Q: The target is a Methylobacterium resolvase/invertase-type recombinase catalytic domain-containing protein: MSFIVTARHTARDVSFQRGSMLAALEQALTLVSSGMEGVLIRDSSGRSHTPAEFSRALLDARTGKETARPISRAA

The starting nanobody, numbered sequentially along its chain, is: QVQLQESGGGLVQAGGSLRLSCAAAGRTDIISIMGWFRQAPGKEREFVGTMTVSGGYTYYADSVKGRFIISRDNAKNTVYLQMNSLKPEDTAVYYCAAYADDRDIGEEYAYWGQGTQVTVSS

A model of the two together, with the target as the first chain:
Amino acid sequence: MSFIVTARHTARDVSFQRGSMLAALEQALTLVSSGMEGVLIRDSSGRSHTPAEFSRALLDARTGKETARPISRAA
Amino acid sequence: QVQLQESGGGLVQAGGSLRLSCAAAGRTDIISIMGWFRQAPGKEREFVGTMTVSGGYTYYADSVKGRFIISRDNAKNTVYLQMNSLKPEDTAVYYCAAYADDRDIGEEYAYWGQGTQVTVSS
């Protein structure tokens, strides 16, 4: 699965390809922190997400992988 | 394989401050991003902010930018949410989240904490 992380700085666009949702999010956060604007993550269907939208989508998509984790804390 | 425990919630007056903690235990070496979300009654869970473990790069929701600060204590595997200038609309259950990548087996995981209540009175 492939994700394209794009951003704009001054008069140019930058683009990075990443092979996982988490790698794409890490790249996006790095770009935001470096002062870039318009940071978006485009998925394989061509849909673009802000880092906030992508962060939520990643958690929703991956919650099943934590099935071996104790979930509850003492009430 | 990762357990998250939030703490520090409570009742605070508008304009006040509160610091939330999220302690990570278990396989903390595979955590690459930690974040905070919140959910007010009757609303969908809302993004608050995230931080990369490597480099400490942060990103915040517009509604909290400039008021909330995420920080991390690497030695304690603990991430904090410093909430300043609190407003009644910040009232919610706050959840810690961790994003992990076990590159040895090519698997990605996401974990939620149980949540901690923050109530801001006017």
């Amino acid at each position: 699965m492939s994700f394209i992380v794009t951003a704009r700085h001054t008069a140019r666009d930058v683009s990075f390809q990443r092979g996982s949702m988490l790698a794409a999010l890490e790249q996006a956060l790095t770009l935001v922190s470096s002062g870039m604007e318009g940071v978006l993550i485009r998925d394989s269907s061509g849909r673009s997400h802000t880092p906030a939208e992508f962060s939520r989508a990643l958690l929703d998509a991956r919650t099943g992988k934590e099935t071996a984790r104790p979930i509850s804390r003492a009430a | 394989q990762v357990q998250l425990q939030e703490s520090g919630g409570g009742l605070v007056q508008a304009g006040g401050s509160l610091r939330l903690s999220c302690a990570a235990a278990g396989r903390t070496d595979i955590i690459s991003i930690m974040g905070w979300f919140r959910q007010a009654p009757g609303k969908e869970r809302e993004f608050v902010g995230t931080m990369t473990v490597s480099g400490g790069y942060t990103y915040y929701a517009d509604s909290v930018k400039g008021r909330f600060i995420i920080s991390r204590d690497n030695a304690k595997n603990t991430v904090y949410l410093q909430m300043n200038s609190l407003k009644p609309e910040d009232t919610a259950v706050y959840y810690c989240a961790a994003y992990a990548d076990d590159r040895d087996i090519g698997e990605e995981y996401a974990y939620w904490g149980q949540g901690t209540q923050v109530t801001v009175s006017s």

A: All structures and binding outcomes here are computer predictions, not measurements.

Q: True or false: changing the binder's threonine 52 to serine boosts predicted affinity.

A: False; it stays level, and the starting design remains the current lead. Thr52 in CDR2 rests against target Leu29, which serine, a methyl group smaller, only grazes. Binder Tyr57 picks up contact with that leucine, possibly compensating.

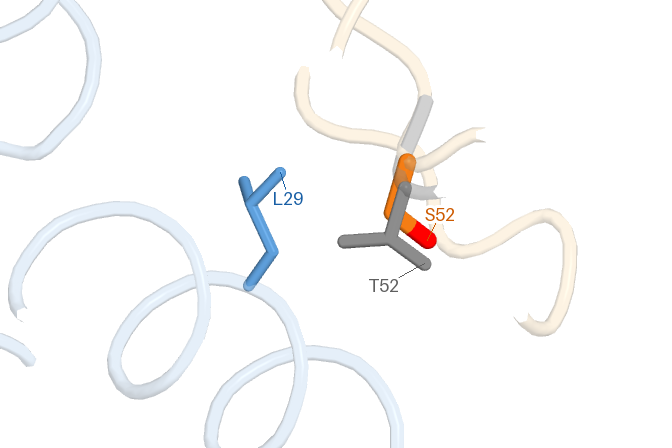
Threonine 52 to serine beside target Leu29, with the old side chain gray, the new one orange and target residues blue. Dashes in these pictures mark polar contacts in a single prediction; the description keeps to bonds found in a majority of the models.

Q: Does combining tyrosine 57 to tryptophan, tyrosine 59 to tryptophan, aspartate 101 to alanine and glutamate 108 to aspartate improve binding?

A: No, the prediction is a regression. In the current lead, Tyr57 meets target Thr30 and Ser33, while Tyr59 covers target Leu29, Val32, Pro51 and Ala52. In CDR3, Asp101 touches target Leu22, and Glu108 hydrogen-bonds to target Ser20, Leu22 and Arg62. The mutant cannot be placed reliably, and no single mutation can be blamed.

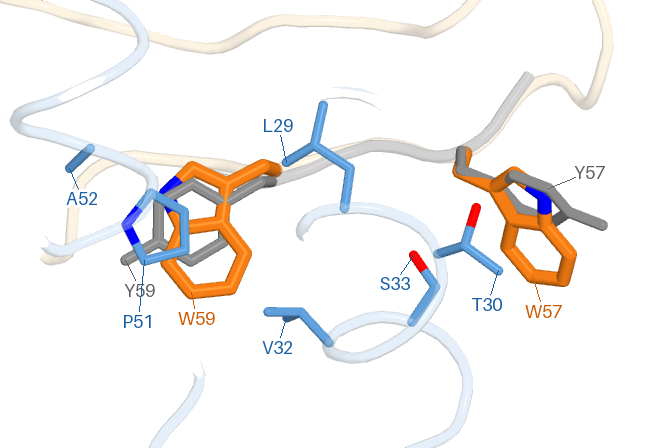
Tyrosines 57 and 59 to tryptophan, with target Leu29, Thr30, Val32, Ser33, Pro51 and Ala52.

Q: Does the tyrosine 57 to phenylalanine mutant outperform the current lead?

A: No, they are predicted to bind alike, so tyrosine stays. Either CDR2 ring lies against target Thr30 and Ser33, suggesting that the hydroxyl adds little. A new backbone hydrogen bond between binder Ala110 and target Arg69 brings no evident benefit.

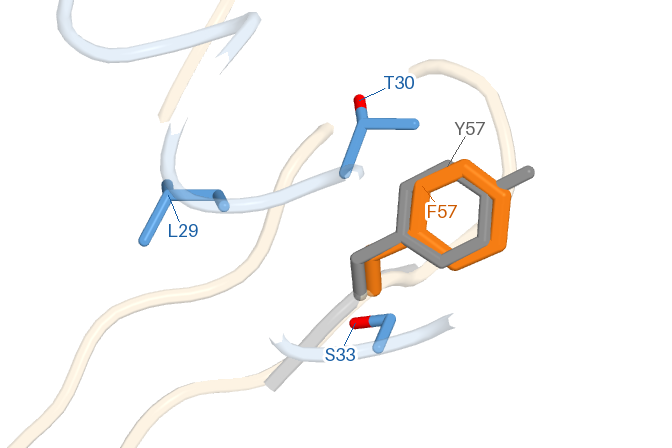
Tyrosine 57 to phenylalanine, with target Leu29, Thr30 and Ser33.

Q: Is tyrosine 59 to arginine affinity-enhancing, affinity-reducing or affinity-neutral?

A: Affinity-reducing, as modelled. This CDR2 tyrosine spans the target's Leu29, Val32, Pro51 and Ala52, a nonpolar patch that probably suits a ring better than a flexible, charged side chain. The mutant has no dependable bound structure to confirm that.

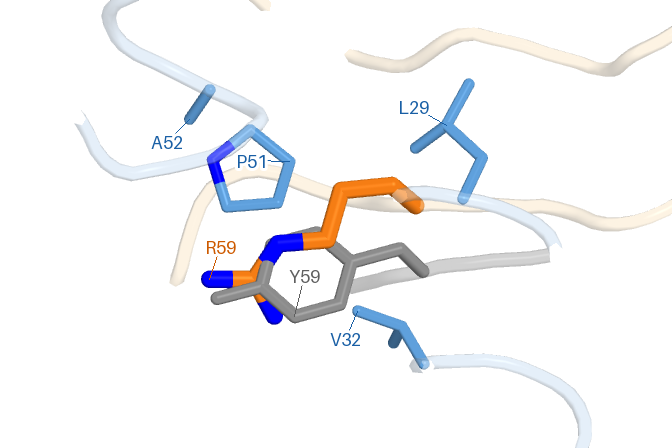
Tyrosine 59 to arginine, with target Leu29, Val32, Pro51 and Ala52.

Q: True or false: alanine 110 to tyrosine raises affinity.

A: False; predicted affinity goes down. Ala110 in CDR3 tucks against the target's helical Leu59 and Arg62. A large ring may not fit there, though the mutant's placement is too uncertain to tell.

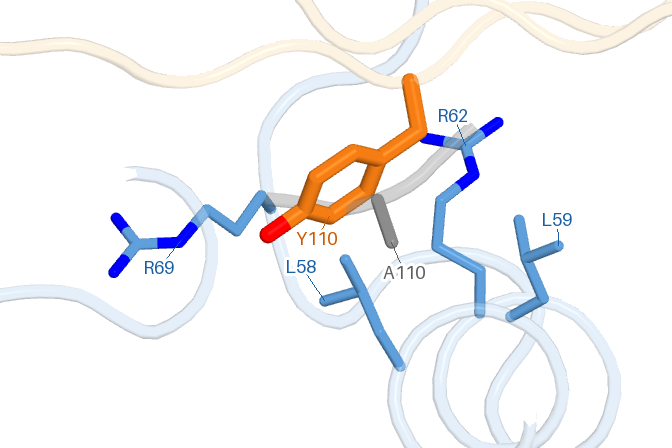
Alanine 110 to tyrosine, with target Leu58, Leu59, Arg62 and Arg69.

Q: Is tyrosine 99 to phenylalanine an improvement in binding?

A: Yes, a predicted improvement, and it becomes the current lead. Tyr99 in CDR3 contacts target Leu22, Ser55, Leu58 and Leu59 and hydrogen-bonds to the Ser55 backbone. Phenylalanine gives up Ser55 but keeps the leucines. In such oily surroundings, the hydrogen bond may not repay the cost of taking a hydroxyl out of water.

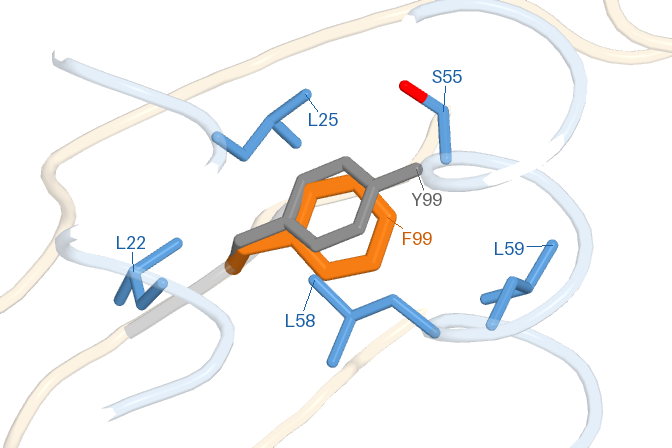
Tyrosine 99 to phenylalanine, with target Leu22, Leu25, Ser55, Leu58 and Leu59.

Q: Does isoleucine 33 to valine bind better than this new lead?

A: No, they perform alike in the prediction, and isoleucine stays. Ile33 in CDR1 reaches target Leu22, Leu25, Glu26 and Leu29, whereas the shorter valine keeps only Leu22 and Leu29. The binder shifts and its Tyr109 meets target Glu66, perhaps offsetting the loss.

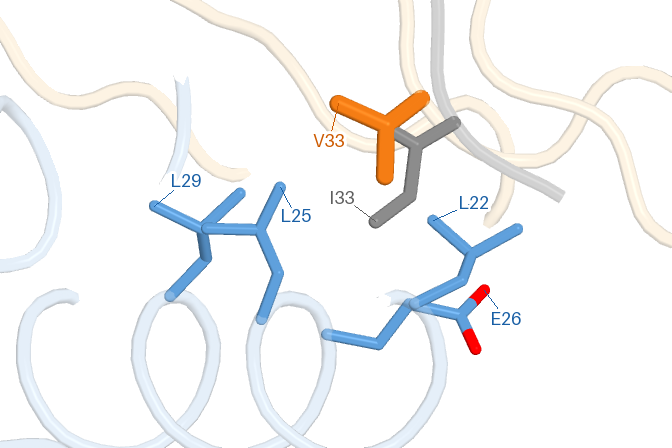
Isoleucine 33 to valine, with target Leu22, Leu25, Glu26 and Leu29.

Q: How would you categorise alanine 110 to leucine: enhancing, reducing or neutral?

A: Strongly reducing for predicted affinity. In the current lead, Ala110 sits against target Arg62, and the mutant finds no convincing bound arrangement. Since tyrosine also does poorly here, size looks like the problem.

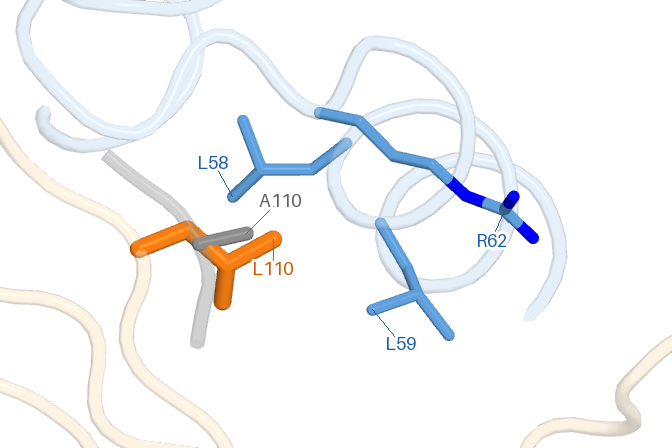
Alanine 110 to leucine, with target Leu58, Leu59 and Arg62.

Q: True or false: affinity rises with threonine 52 to leucine, threonine 58 to aspartate, phenylalanine 99 to isoleucine and tyrosine 109 to glutamate together.

A: False; computed affinity falls. In CDR2, position 52 trades target Leu29 for Glu26, and position 58 loses its faint touch on target Ser33. In CDR3, Ile99 keeps the same target leucines, while position 109 goes from grazing target Arg62 to a salt bridge with Lys65. The binder shifts, its Ser32 settling against target Leu22 and its Ile33 leaving target Glu26. The cause cannot be isolated, but the new salt bridge does not rescue the set.

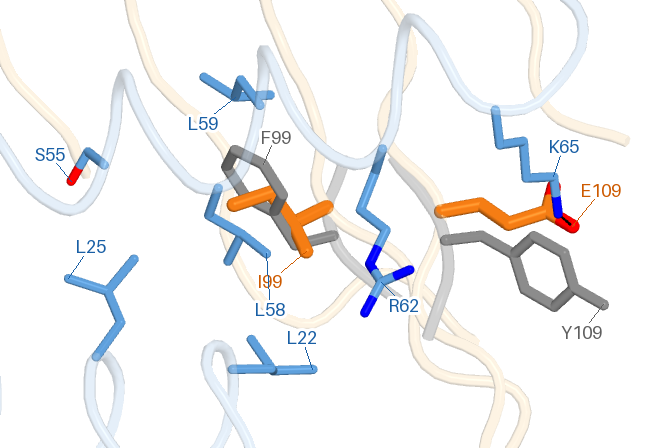
Phenylalanine 99 to isoleucine and tyrosine 109 to glutamate, with target residues including Leu22, Leu58, Leu59, Arg62 and Lys65.

Q: Does binding improve with threonine 50 to arginine, serine 54 to threonine, tyrosine 59 to threonine and alanine 100 to glycine?

A: No, a large regression is predicted. In the current lead, Thr50 skims target Leu29 and Ser55, Ala100 skims target Leu22, and Ser54 has no lasting contact. Removing the Tyr59 ring from its nonpolar patch while adding a charge nearby could be costly, but the mutations come together and the mutant's binding geometry is unresolved.

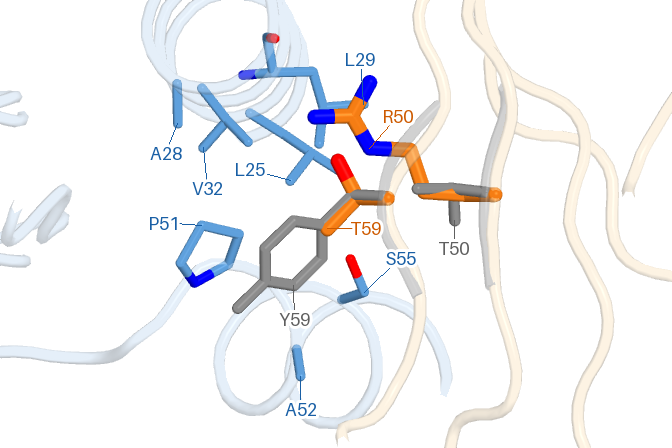
Tyrosine 59 to threonine and threonine 50 to arginine, laid onto the earlier design's pose, with target residues including Leu29, Val32, Pro51, Ala52 and Ser55.

Q: Does a mutant with threonine 50 to serine, tyrosine 57 to lysine, glutamate 108 to methionine and tyrosine 111 to leucine outperform the current lead?

A: No, it is predicted to underperform. Binder Ser50 still skims target Leu29, and Lys57 keeps target Thr30 and Ser33. Binder Leu111 newly brushes target Leu59, Thr63 and Glu66, and the binder's Thr58 backbone gains a hydrogen bond to Ser33. Met108 lies against target Met21 and Leu22 but loses glutamate's hydrogen bonds to Ser20 and the Leu22 backbone. That loss is a plausible cause, though it is not tested alone.

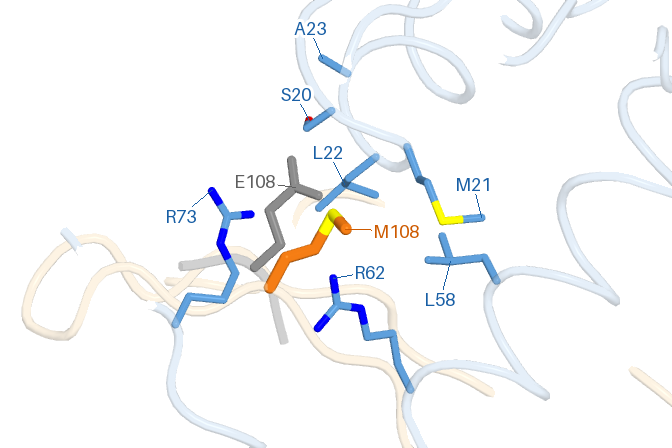
Glutamate 108 to methionine, with target residues including Ser20, Met21, Leu22 and Ala23.

Q: Does serine 32 to arginine enhance affinity, reduce it or leave it unchanged?

A: It enhances predicted affinity and joins the current lead. Ser32 in CDR1 hardly reaches target Leu22 and Glu26, while the longer arginine lies against both. Its positive charge may also suit the glutamate, although no salt bridge is modelled.

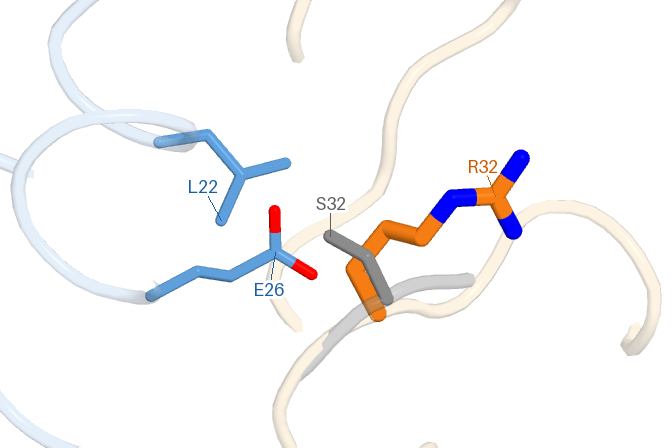
Serine 32 to arginine, with target Leu22 and Glu26.

Q: True or false: threonine 52 to serine, aspartate 101 to alanine, arginine 103 to proline and isoleucine 105 to threonine together boost affinity.

A: True, predicted affinity goes up, and all four are carried forward. Position 52 again eases off target Leu29 as binder Tyr57 gains it. In CDR3, position 101 only brushes target Leu22 before and after, and positions 103 and 105 never hold a stable contact. Binder Trp112 loses target Thr63. These contacts do not explain the gain. Serine 52 alone is neutral in the starting design, so an effect on CDR3 shape is one possibility.

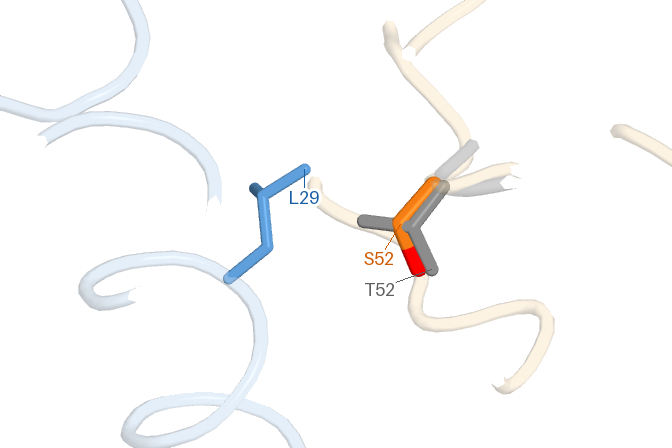
Threonine 52 to serine, with target Leu29.

Q: Does methionine 34 to alanine improve binding?

A: No; modelled binding is neither better nor worse, and methionine stays. Neither side chain at this CDR1 position consistently engages the target, which fits the result.

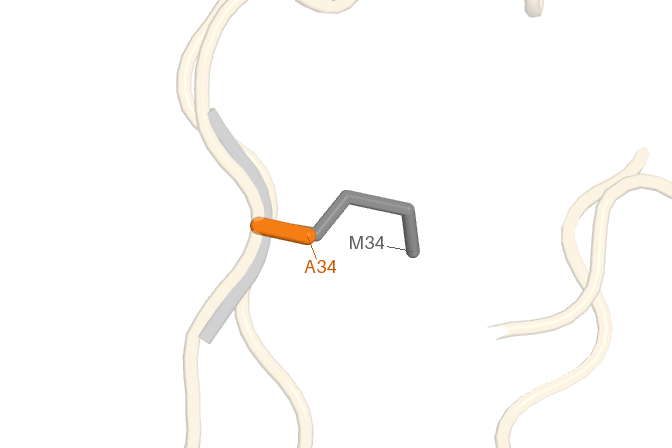
Methionine 34 to alanine, with the old binder laid onto the new pose and no target residue close enough to draw.

Q: Does tyrosine 59 to glutamate beat the current lead at binding?

A: No, it is predicted to fall far short. Glutamate keeps target Leu29 and Pro51 but loses Val32 and Ala52, and binder Ala110 loses target Leu59. With arginine also unfavorable here, the patch appears to prefer a broad ring to either charge.

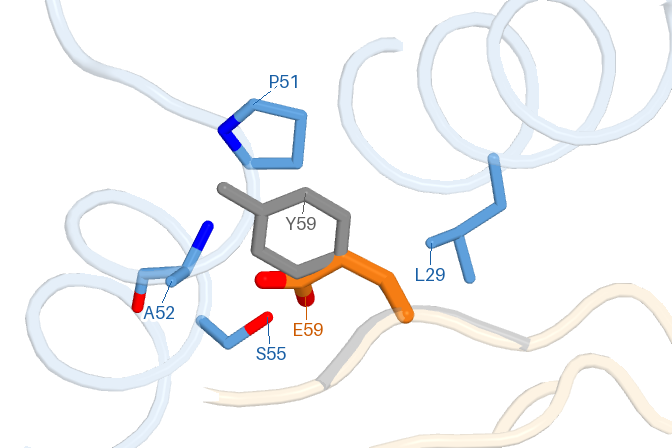
Tyrosine 59 to glutamate, with the old binder laid onto the new pose beside target Leu29, Pro51, Ala52 and Ser55.

Q: Which is alanine 110 to tryptophan: affinity-enhancing, reducing or neutral?

A: Sharply affinity-reducing, by the prediction. Alanine contacts target Leu59 and Arg62; tryptophan keeps Arg62 and reaches Leu58 and Thr63 but loses Leu59. As with tyrosine and leucine, the extra bulk probably disturbs a close fit against this helix.

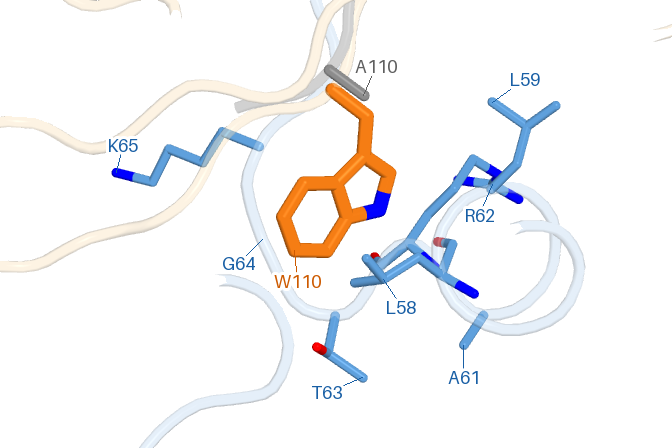
Alanine 110 to tryptophan, with target residues including Leu58, Leu59, Arg62 and Thr63.

Q: Which design comes out best overall?

A: The one carrying serine 32 to arginine, threonine 52 to serine, tyrosine 99 to phenylalanine, aspartate 101 to alanine, arginine 103 to proline and isoleucine 105 to threonine. It is predicted to bind far better than the start, with moderate confidence in the modelled interface.

Its sequence is: QVQLQESGGGLVQAGGSLRLSCAAAGRTDIIRIMGWFRQAPGKEREFVGTMSVSGGYTYYADSVKGRFIISRDNAKNTVYLQMNSLKPEDTAVYYCAAFAADPDTGEEYAYWGQGTQVTVSS

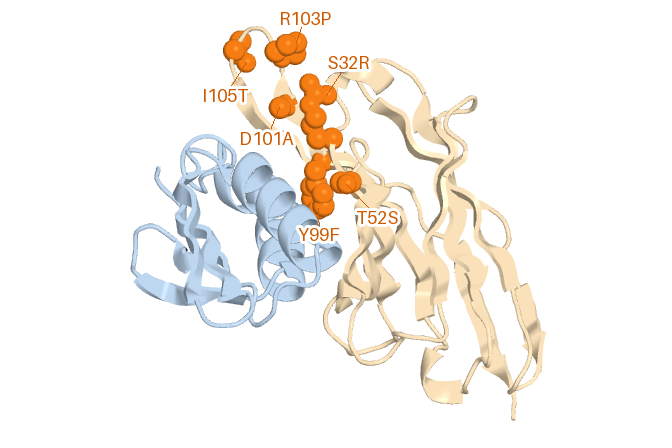
The whole final complex, with the target pale blue, the binder pale orange and side chains that differ from the start as orange spheres.

Q: What does this target want from a binder?

A: The predictions favor nonpolar coverage of its helices. Binder Phe99, without a hydroxyl, suits target Leu22, Leu58 and Leu59, and the binder's Tyr59 ring suits target Leu29, Val32, Pro51 and Ala52. Binder position 33 accepts isoleucine or valine, and position 57 tyrosine or phenylalanine. Framework Phe37, Phe47 and Trp112 add contact around target Ser55 and Leu59, though they are never varied.

Around that core, the predictions favor a long arginine at binder position 32, beside target Leu22 and Glu26. They also retain binder Glu108, hydrogen-bonded to target Ser20 and the neighboring backbone, and untested salt bridges from framework Glu44 and Arg45 to target Arg56 and Asp60, respectively. Above all, they favor keeping binder position 110 small and avoiding charge at binder position 59.